Student: What are the two sequences?

Tutor: The target is an acyl-CoA thioesterase from Cyanophyceae: MSFVYSYTIRLSDTDAAGVVYFANILTIFHEAYEEFLAAEGIDLNGLIQEGSVALPIARCSLNCLKPLVCGDRVLVNLALQSLRDRGFELSYEVVAQSDPKIISARGSTRHVCIDPQKRLKVALPKQIARSLQSLPHAVEQ

The starting minibinder has 83 residues: MNIGVDTDFPYNKDGSIEIYAKLEFKDLGLTALAYAYLDKDGNVSVTVKDNKGKIRKYRAKVKSAMDALHAALYYAAESLENN

Folding the sequences together gives this model.
Amino acid sequence: MSFVYSYTIRLSDTDAAGVVYFANILTIFHEAYEEFLAAEGIDLNGLIQEGSVALPIARCSLNCLKPLVCGDRVLVNLALQSLRDRGFELSYEVVAQSDPKIISARGSTRHVCIDPQKRLKVALPKQIARSLQSLPHAVEQ
Amino acid sequence: MNIGVDTDFPYNKDGSIEIYAKLEFKDLGLTALAYAYLDKDGNVSVTVKDNKGKIRKYRAKVKSAMDALHAALYYAAESLENN
């Protein structure tokens, strides 16, 4: 079952020209990722407070393809780009809710699993790896 | 407009975060590089090098690495929009 995050573009997401400021799309990606983990029963905040592992972003990318304006209803589709012992990469696609063939943005995030006290890569907890594997795999372009 | 962003986020033992960001306005062929340093107290410094090699420096207070990235990209975009 794919995971889809529904989002309505807010006025605060837009710049003086009335279109979504591109960096806010990265925030929307991260929100979709957080909601996926929450839907899988993974409390990202709880992991940070326990201090046993952290899943920081090590790399991200974004391509803005079409402008978005306040009130636009979009779907953010998550896919698993790669899964490794100590990290993973997700891909994101922002599409119009009214016509999902209209793609407004694409991007990716690469996450590493670390021991936050030692700042060393550690193995992903198996619960997290299993949850990530429930995502569809990204189609190679 | 076709905009590309690529970033790296190395994390340091002292809790500080470095952000290396590349911003492209692909339809215009313009590129800016931004480097941000976020300390553990939320103080960020941003250095931007625009497509003409001009360097500008900024400081801010932020709550997270994502906010620091937003600051870096904001200043990078400003550097290209004023060319």
């Amino acid at each position: 079952m794919s995971f889809v995050y529904s989002y309505t573009i807010r006025l605060s997401d837009t710049d003086a020209a009335g279109v979504v400021y591109f960096a806010n799309i990265l925030t929307i990606f991260h929100e979709a990722y957080e909601e996926f983990l929450a839907a899988e029963g993974i409390d990202l905040n709880g992991l940070i407070q326990e201090g046993s592992v952290a899943l920081p972003i090590a790399r991200c990318s974004l391509n803005c393809l079409k402008p978005l304006v306040c009130g636009d209803r979009v779907l953010v589709n998550l896919a698993l780009q790669s899964l490794r012992d100590r990290g993973f990469e997700l891909s994101y696609e922002v599409v119009a809710q009214s016509d999902p063939k209209i793609i407004s943005a694409r991007g990716s995030t690469r996450h590493v699993c670390i021991d936050p006290q030692k700042r060393l890569k550690v193995a992903l907890p198996k619960q997290i790896a299993r949850s990530l594997q429930s995502l569809p795999h990204a189609v190679e372009q | 407009m076709n905009i590309g962003v690529d970033t790296d986020f190395p994390y340091n033992k002292d809790g500080s975060i470095e952000i290396y960001a590349k911003l492209e306005f692909k339809d215009l062929g313009l590129t800016a590089l931004a480097y941000a340093y976020l300390d553990k107290d939320g103080n960020v410094s941003v250095t931007v090098k625009d497509n003409k090699g001009k360097i500008r420096k900024y400081r801010a207070k932020v709550k997270s690495a994502m906010d620091a990235l937003h600051a870096a990209l904001y200043y990078a975009a400003e550097s290209l929009e004023n060319n």

Student: Where do they meet?

Tutor: The binder's first strand pairs with the target's strand around A58 to C64, and its helix covers target Y21, F22 and A23. All structures and outcomes here are computed, with no experimental confirmation.

Student: The first mutant swaps binder residues D6M, H70T and Y74V. H70 hydrogen-bonds to target A23 and T27, Y74 to Y21, and D6 grazes the target strand. What happens?

Tutor: It is predicted to weaken binding. V74 still meets target Y21, but those hydrogen bonds disappear, and the shorter T70 probably leaves a gap.

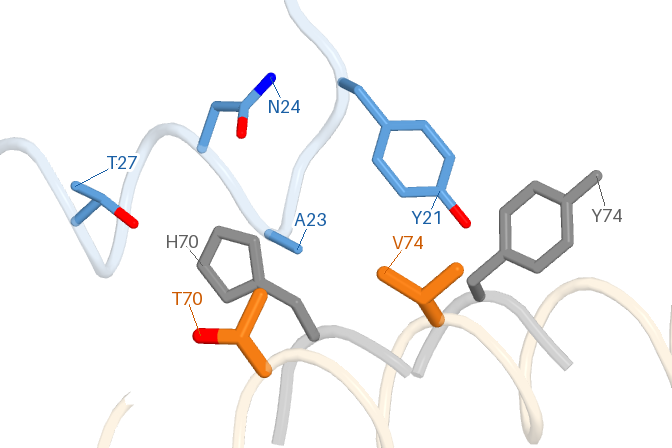
H70T and Y74V near target Y21, A23 and T27, with old side chains gray, new ones orange and target residues blue. Throughout, dashed lines are the polar contacts of just the one model drawn; only those that persist from model to model count as bonds in the text.

Student: What about N2L, V5W, T7L and Y11Q? N2 brushes target C64, V5 and T7 pair with L62 and C60, and Y11 touches R119.

Tutor: Predicted binding is about unchanged, but the pose differs. W5 meets target R59, Q11 meets L120, and the pairing at positions 5 and 7 is gone. The starting design stays the current lead.

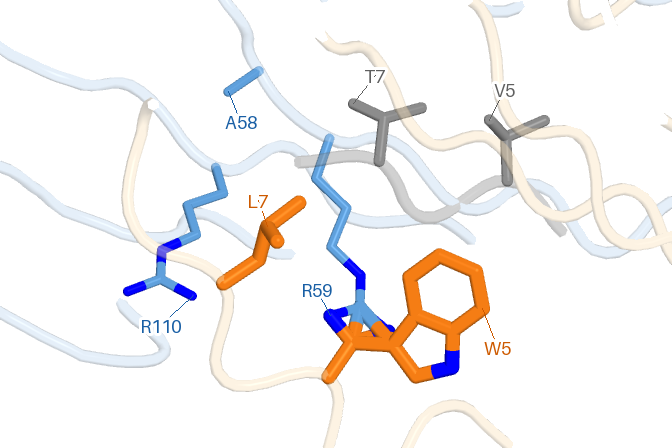
V5W and T7L near target R59 and R110, with the old binder laid onto the new pose.

Student: And D6A, D8L, K13E and L69F? D8 forms a salt bridge with target R59, K13 touches R119, and D6 and L69 graze C60.

Tutor: They are predicted to weaken binding greatly, leaving no reliable pose. Losing the salt bridge or crowding position 69 could contribute.

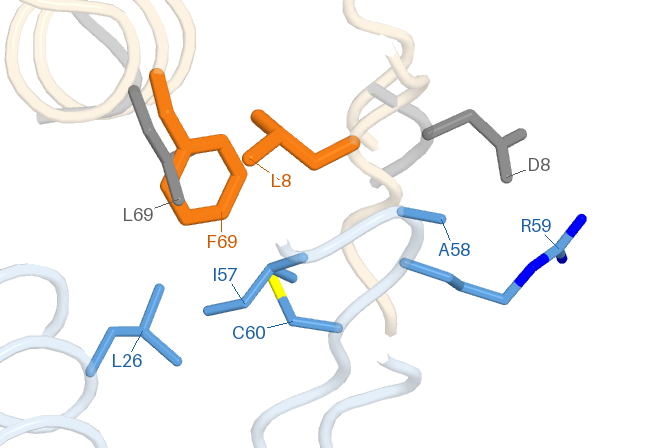
D8L and L69F near target L26, R59 and C60.

Student: Suppose L69F comes with K26L, where K26 hydrogen-bonds to target N63?

Tutor: Again, predicted binding weakens sharply and the placement is uncertain. The shared L69F is suspect, but leucine also cannot make K26's side-chain hydrogen bond.

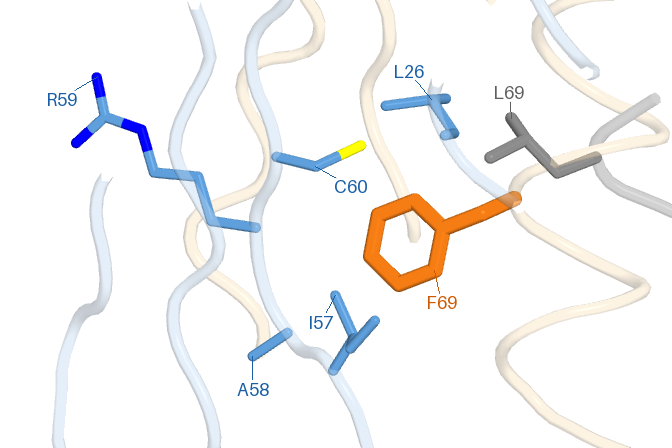
L69F near target L26, I57 and C60.

Student: How about L23R, L69H, L73A and Y74K? L23 and L73 lie against target F22, Y74 against Y21, and L69 skims L26.

Tutor: Binding is predicted to weaken greatly, with no dependable pose. Charged or smaller side chains probably cover this hydrophobic patch poorly.

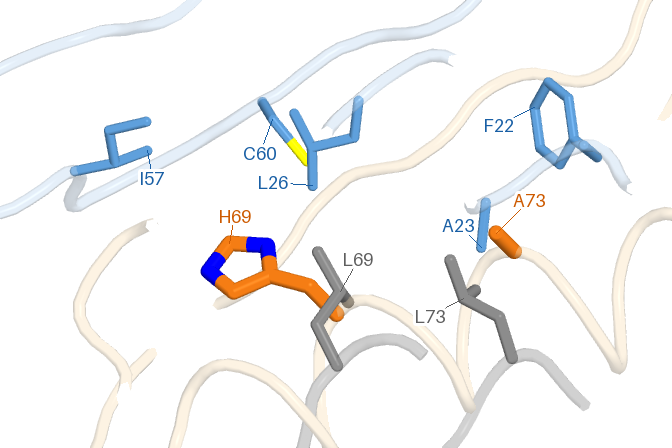
L73A and L69H near target F22, A23 and L26.

Student: Next are T7V and D8E. T7 pairs with target C60 and also hydrogen-bonds to its backbone, while D8 bridges to R59.

Tutor: This mutant is predicted to strengthen binding greatly and becomes the current lead. V7 keeps the pairing without a hydroxyl, E8 keeps the bridge, and binder M1 reaches target K66 and P67. Valine's strand preference or glutamate's reach may help.

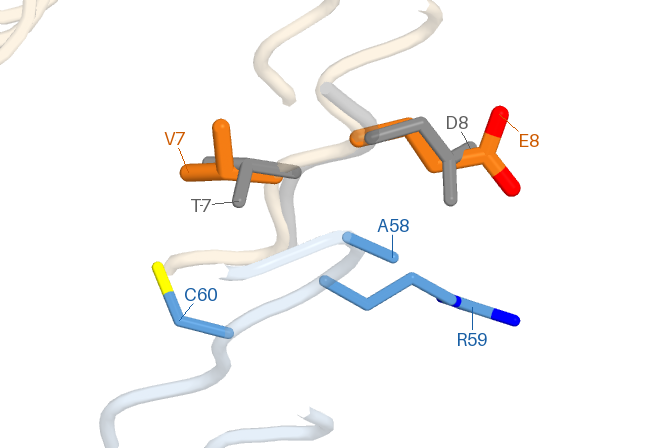
T7V and D8E near target A58, R59 and C60.

Student: What do V5N, K26N and A77M do to that lead? V5 and A77 touch target F22, and K26 bonds to N63.

Tutor: A large weakening of binding is predicted. M77 still touches target F22, but N5 loses contact and the pose shifts, with binder Y20 and K22 pairing with the target strand. Asparagine may suit this buried strand position poorly.

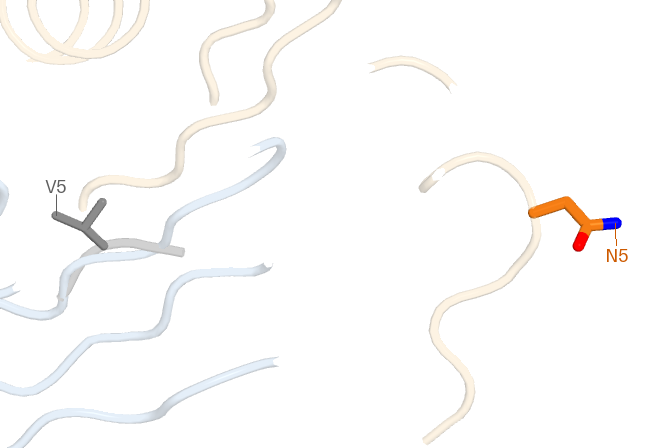
V5N, with the old binder laid onto the new pose and no target residue close enough to draw.

Student: And V5R, N12D and L73E? V5 and L73 contact target F22, and N12 makes a backbone hydrogen bond with R119.

Tutor: Predicted binding becomes far weaker, and no trustworthy pose emerges. Burying charges beside target F22 is probably costly.

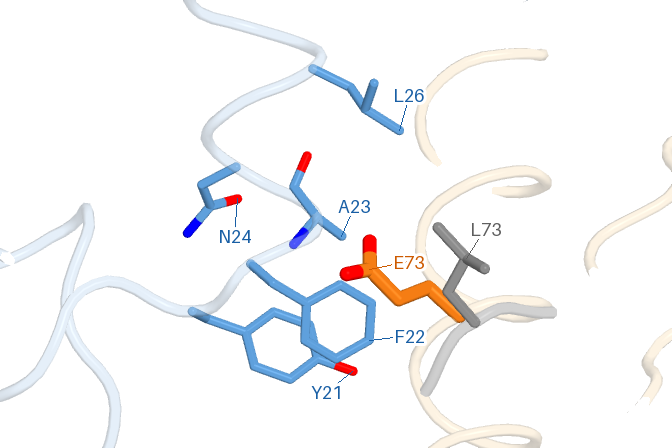
L73E near target F22 and A23, laid onto the earlier design's pose.

Student: What of N2R, V7A, I17T and R56S? N2 brushes target C64 and L65, V7 rests on C60, and the others have no lasting target contact.

Tutor: They are predicted to strengthen binding, and all four enter the current lead. A7 keeps the backbone pairing with target C60 despite losing side-chain contact, and binder M1 lets go of K66 and P67. The contacts don't explain the gain.

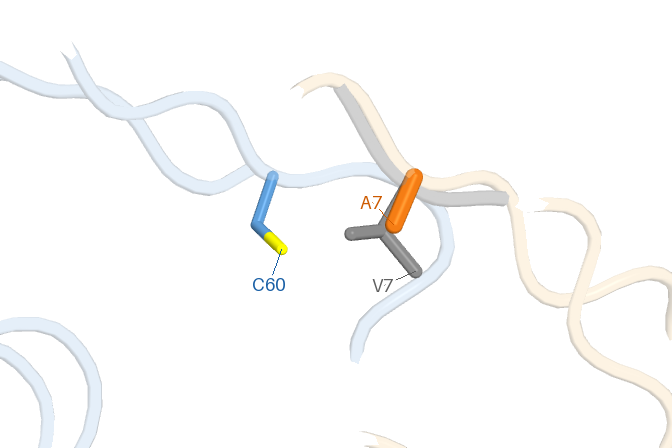
V7A beside target C60.

Student: Then L23A, M66L and L69A? L23 touches target F22, M66 grazes H30, and L69 grazes L26.

Tutor: These are predicted to weaken binding substantially. L66 settles against target H30, but both alanines lose contact, probably leaving hydrophobic space unfilled.

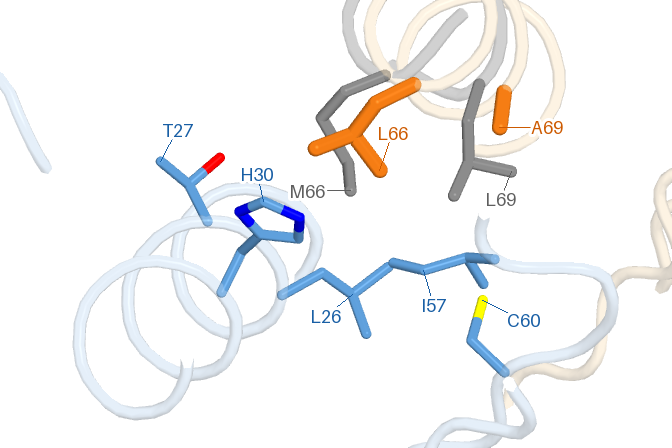
M66L and L69A near target L26, H30 and I57.

Student: How do P10I, K13E and A77Y fare? P10 has no regular target contact, K13 makes a backbone hydrogen bond with target R119, and A77 touches F22.

Tutor: Binding is predicted to strengthen, making this the current lead. Y77 covers target Y21 and F22, E13 only brushes R119, and binder Y11 gains a hydrogen bond to target I57. Broader packing may help, as may removing proline from a strand, though I10 stays off the target.

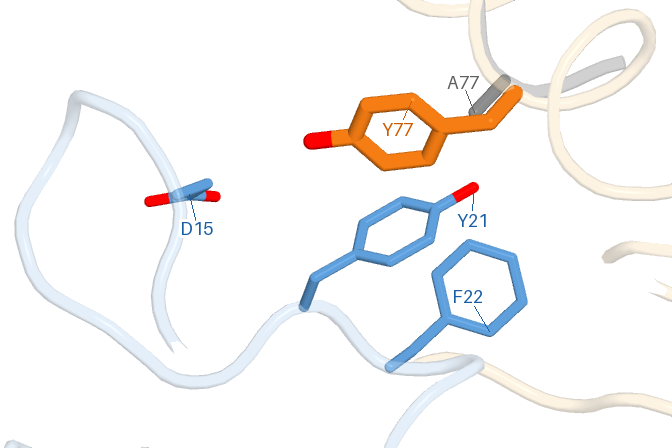
A77Y near target D15, Y21 and F22.

Student: What about V5M, H70V and L73V? V5 and L73 meet target F22, and H70 bonds to T27.

Tutor: The mutant is predicted to weaken binding greatly. M5 leaves target F22 for L26 and the strand, V70 loses the T27 bond, and V73 touches F22 and A23. Shape may matter here, and valine favors helices less than leucine does.

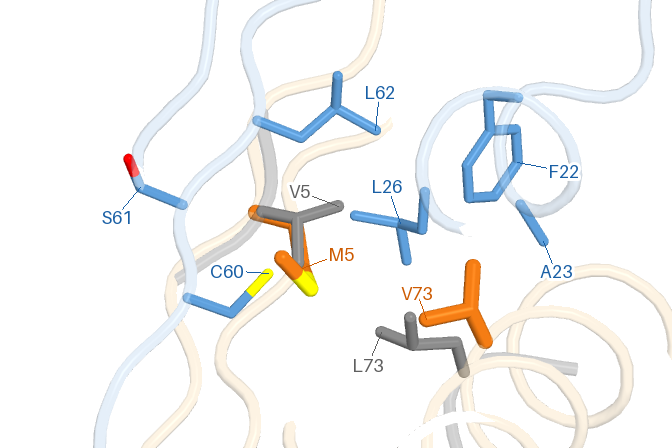
V5M and L73V near target F22, L26 and L62.

Student: And L28S, K57R, H70F and Y74F? L28 and K57 stay off the target, H70 bonds to target T27, and Y74 now just skims Y21.

Tutor: Predicted binding hardly changes, so the current lead stands. F70 lies against target A23 and L26, suggesting that ring packing can replace the hydrogen bond.

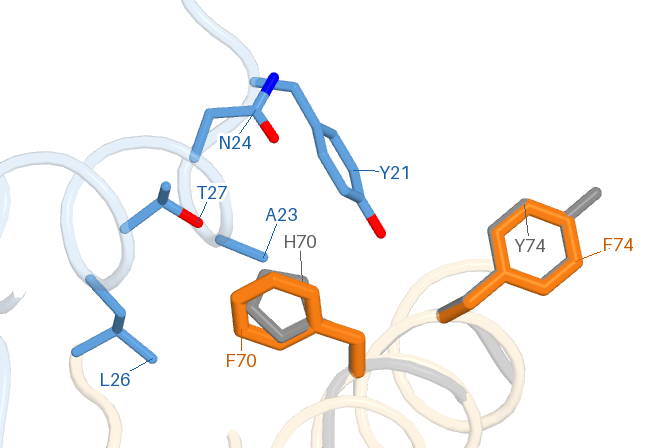
H70F and Y74F near target Y21, A23, L26 and T27.

Student: Now V5I, A7K and L69V? V5 touches target F22 and L62, A7 pairs with C60, and L69 grazes L26.

Tutor: Much weaker binding is predicted. I5 and K7 keep their pairing, but V69 loses contact and binder D6 loses a salt bridge to target R59. Lysine may be unwelcome near that arginine.

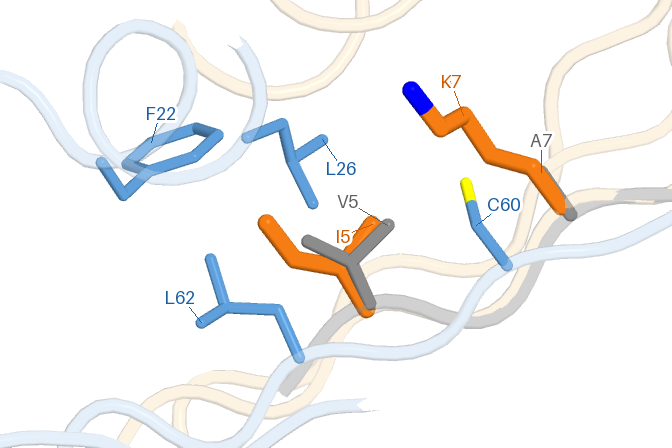
V5I and A7K near target F22, C60 and L62.

Student: What about R2Y, I3V, F9Y and L73I? R2 touches target L65, I3 and L73 touch F22, and F9 lies on I57 and A58.

Tutor: Together they are predicted to weaken binding greatly. Yet Y2 spreads along target C64 to P67, and the other three keep their partners. Binder T17 and K26 lose hydrogen bonds, but the cause is unclear.

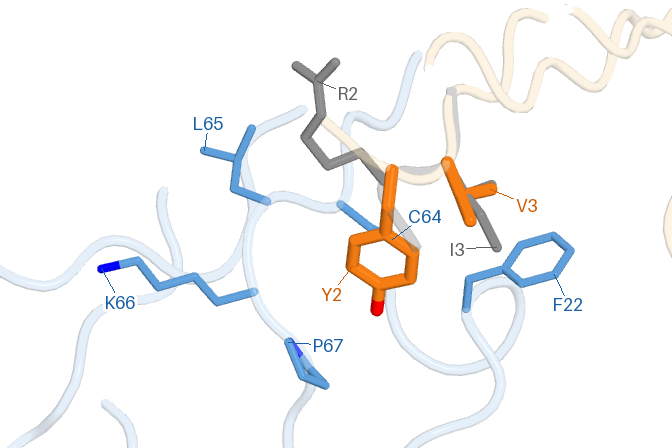
I3V and R2Y near target F22, C64 and L65.

Student: And I3V, V5T, Y11R and T17S? I3 and V5 flank target F22, Y11 touches P56, I57 and R119, and T17 bonds to R119.

Tutor: This is predicted to weaken binding. The strand pairing survives, but R11 retains only target P56, and binder positions 15 to 17 release R119. Repulsion between the arginines is plausible.

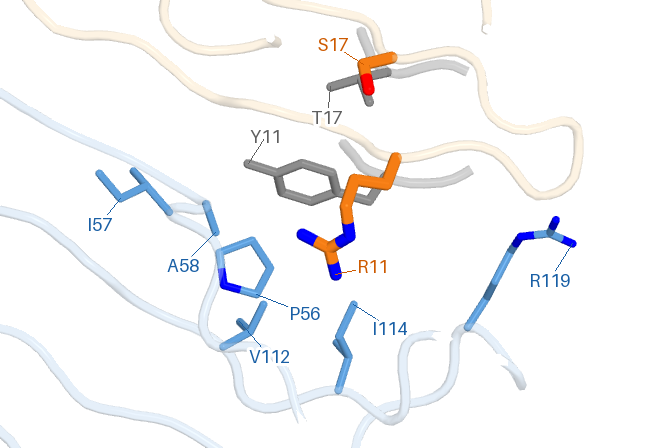
Y11R and T17S near target P56, I57 and R119.

Student: How about M1L and G4I? M1 brushes target C64, and G4 brushes L62.

Tutor: Predicted binding stays about level, and neither swap is kept. L1 loses contact and I4 only skims target L62 and N63, suggesting peripheral positions.

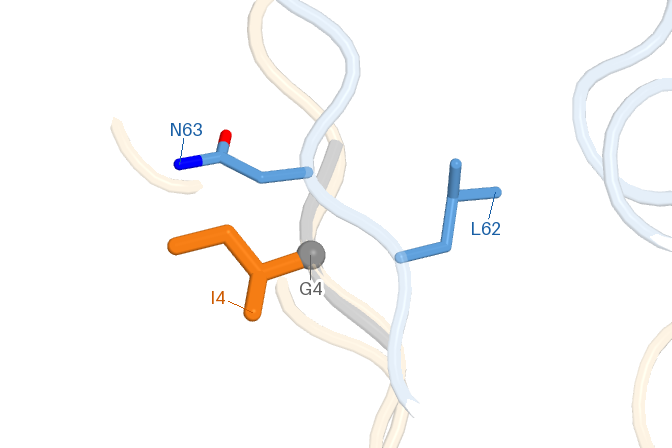
G4I near target L62 and N63.

Student: And G15Q with Y77M? G15 makes a backbone hydrogen bond with target R119, and Y77 covers Y21 and F22.

Tutor: There is little predicted change in binding, so the current lead remains. Q15 adds hydrogen bonds to target P116 and Q117. M77 covers both rings, so position 77 may not need an aromatic.

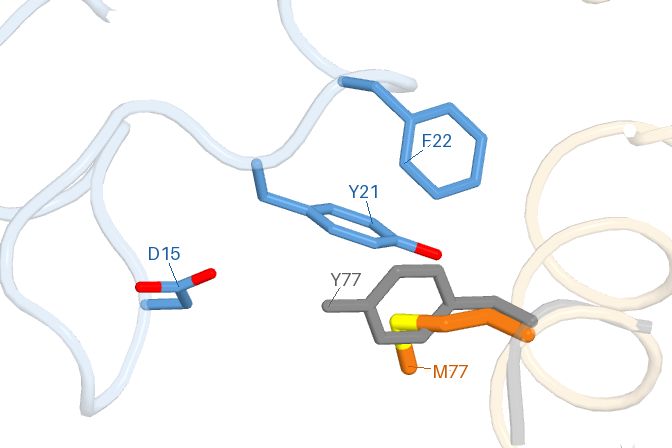
Y77M near target D15, Y21 and F22.

Student: Which design is best overall?

Tutor: The one carrying N2R, T7A, D8E, P10I, K13E, I17T, R56S and A77Y. It has a confidently modelled interface and is predicted to bind far more strongly than the start: MRIGVDAEFIYNEDGSTEIYAKLEFKDLGLTALAYAYLDKDGNVSVTVKDNKGKISKYRAKVKSAMDALHAALYYAYESLENN

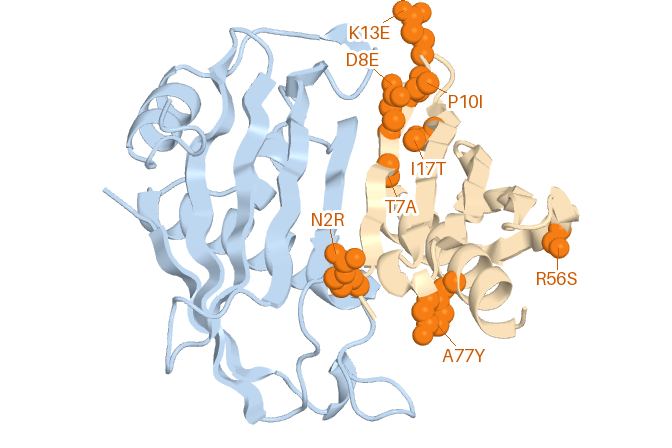
The final complex, with the target pale blue, the binder pale orange and changed side chains as orange spheres.

Student: So what does this target want?

Tutor: The predictions favor a strand whose positions 3, 5, 7 and 9 pair with target C64, L62, C60 and A58. They favor a small side chain at 7, F9 against target I57, acidic D6 and E8 beside R59, and Y11 and T17 by R119. Target F22 suits a hydrophobic surround of binder I3, V5, L23 and L73, with tyrosine or methionine at 77 also covering Y21. Histidine or phenylalanine fits position 70.

They disfavor charges around target F22, positive residues at binder positions 7 and 11, and replacing L69 or L73. Every swap came with others, so each preference is an inference.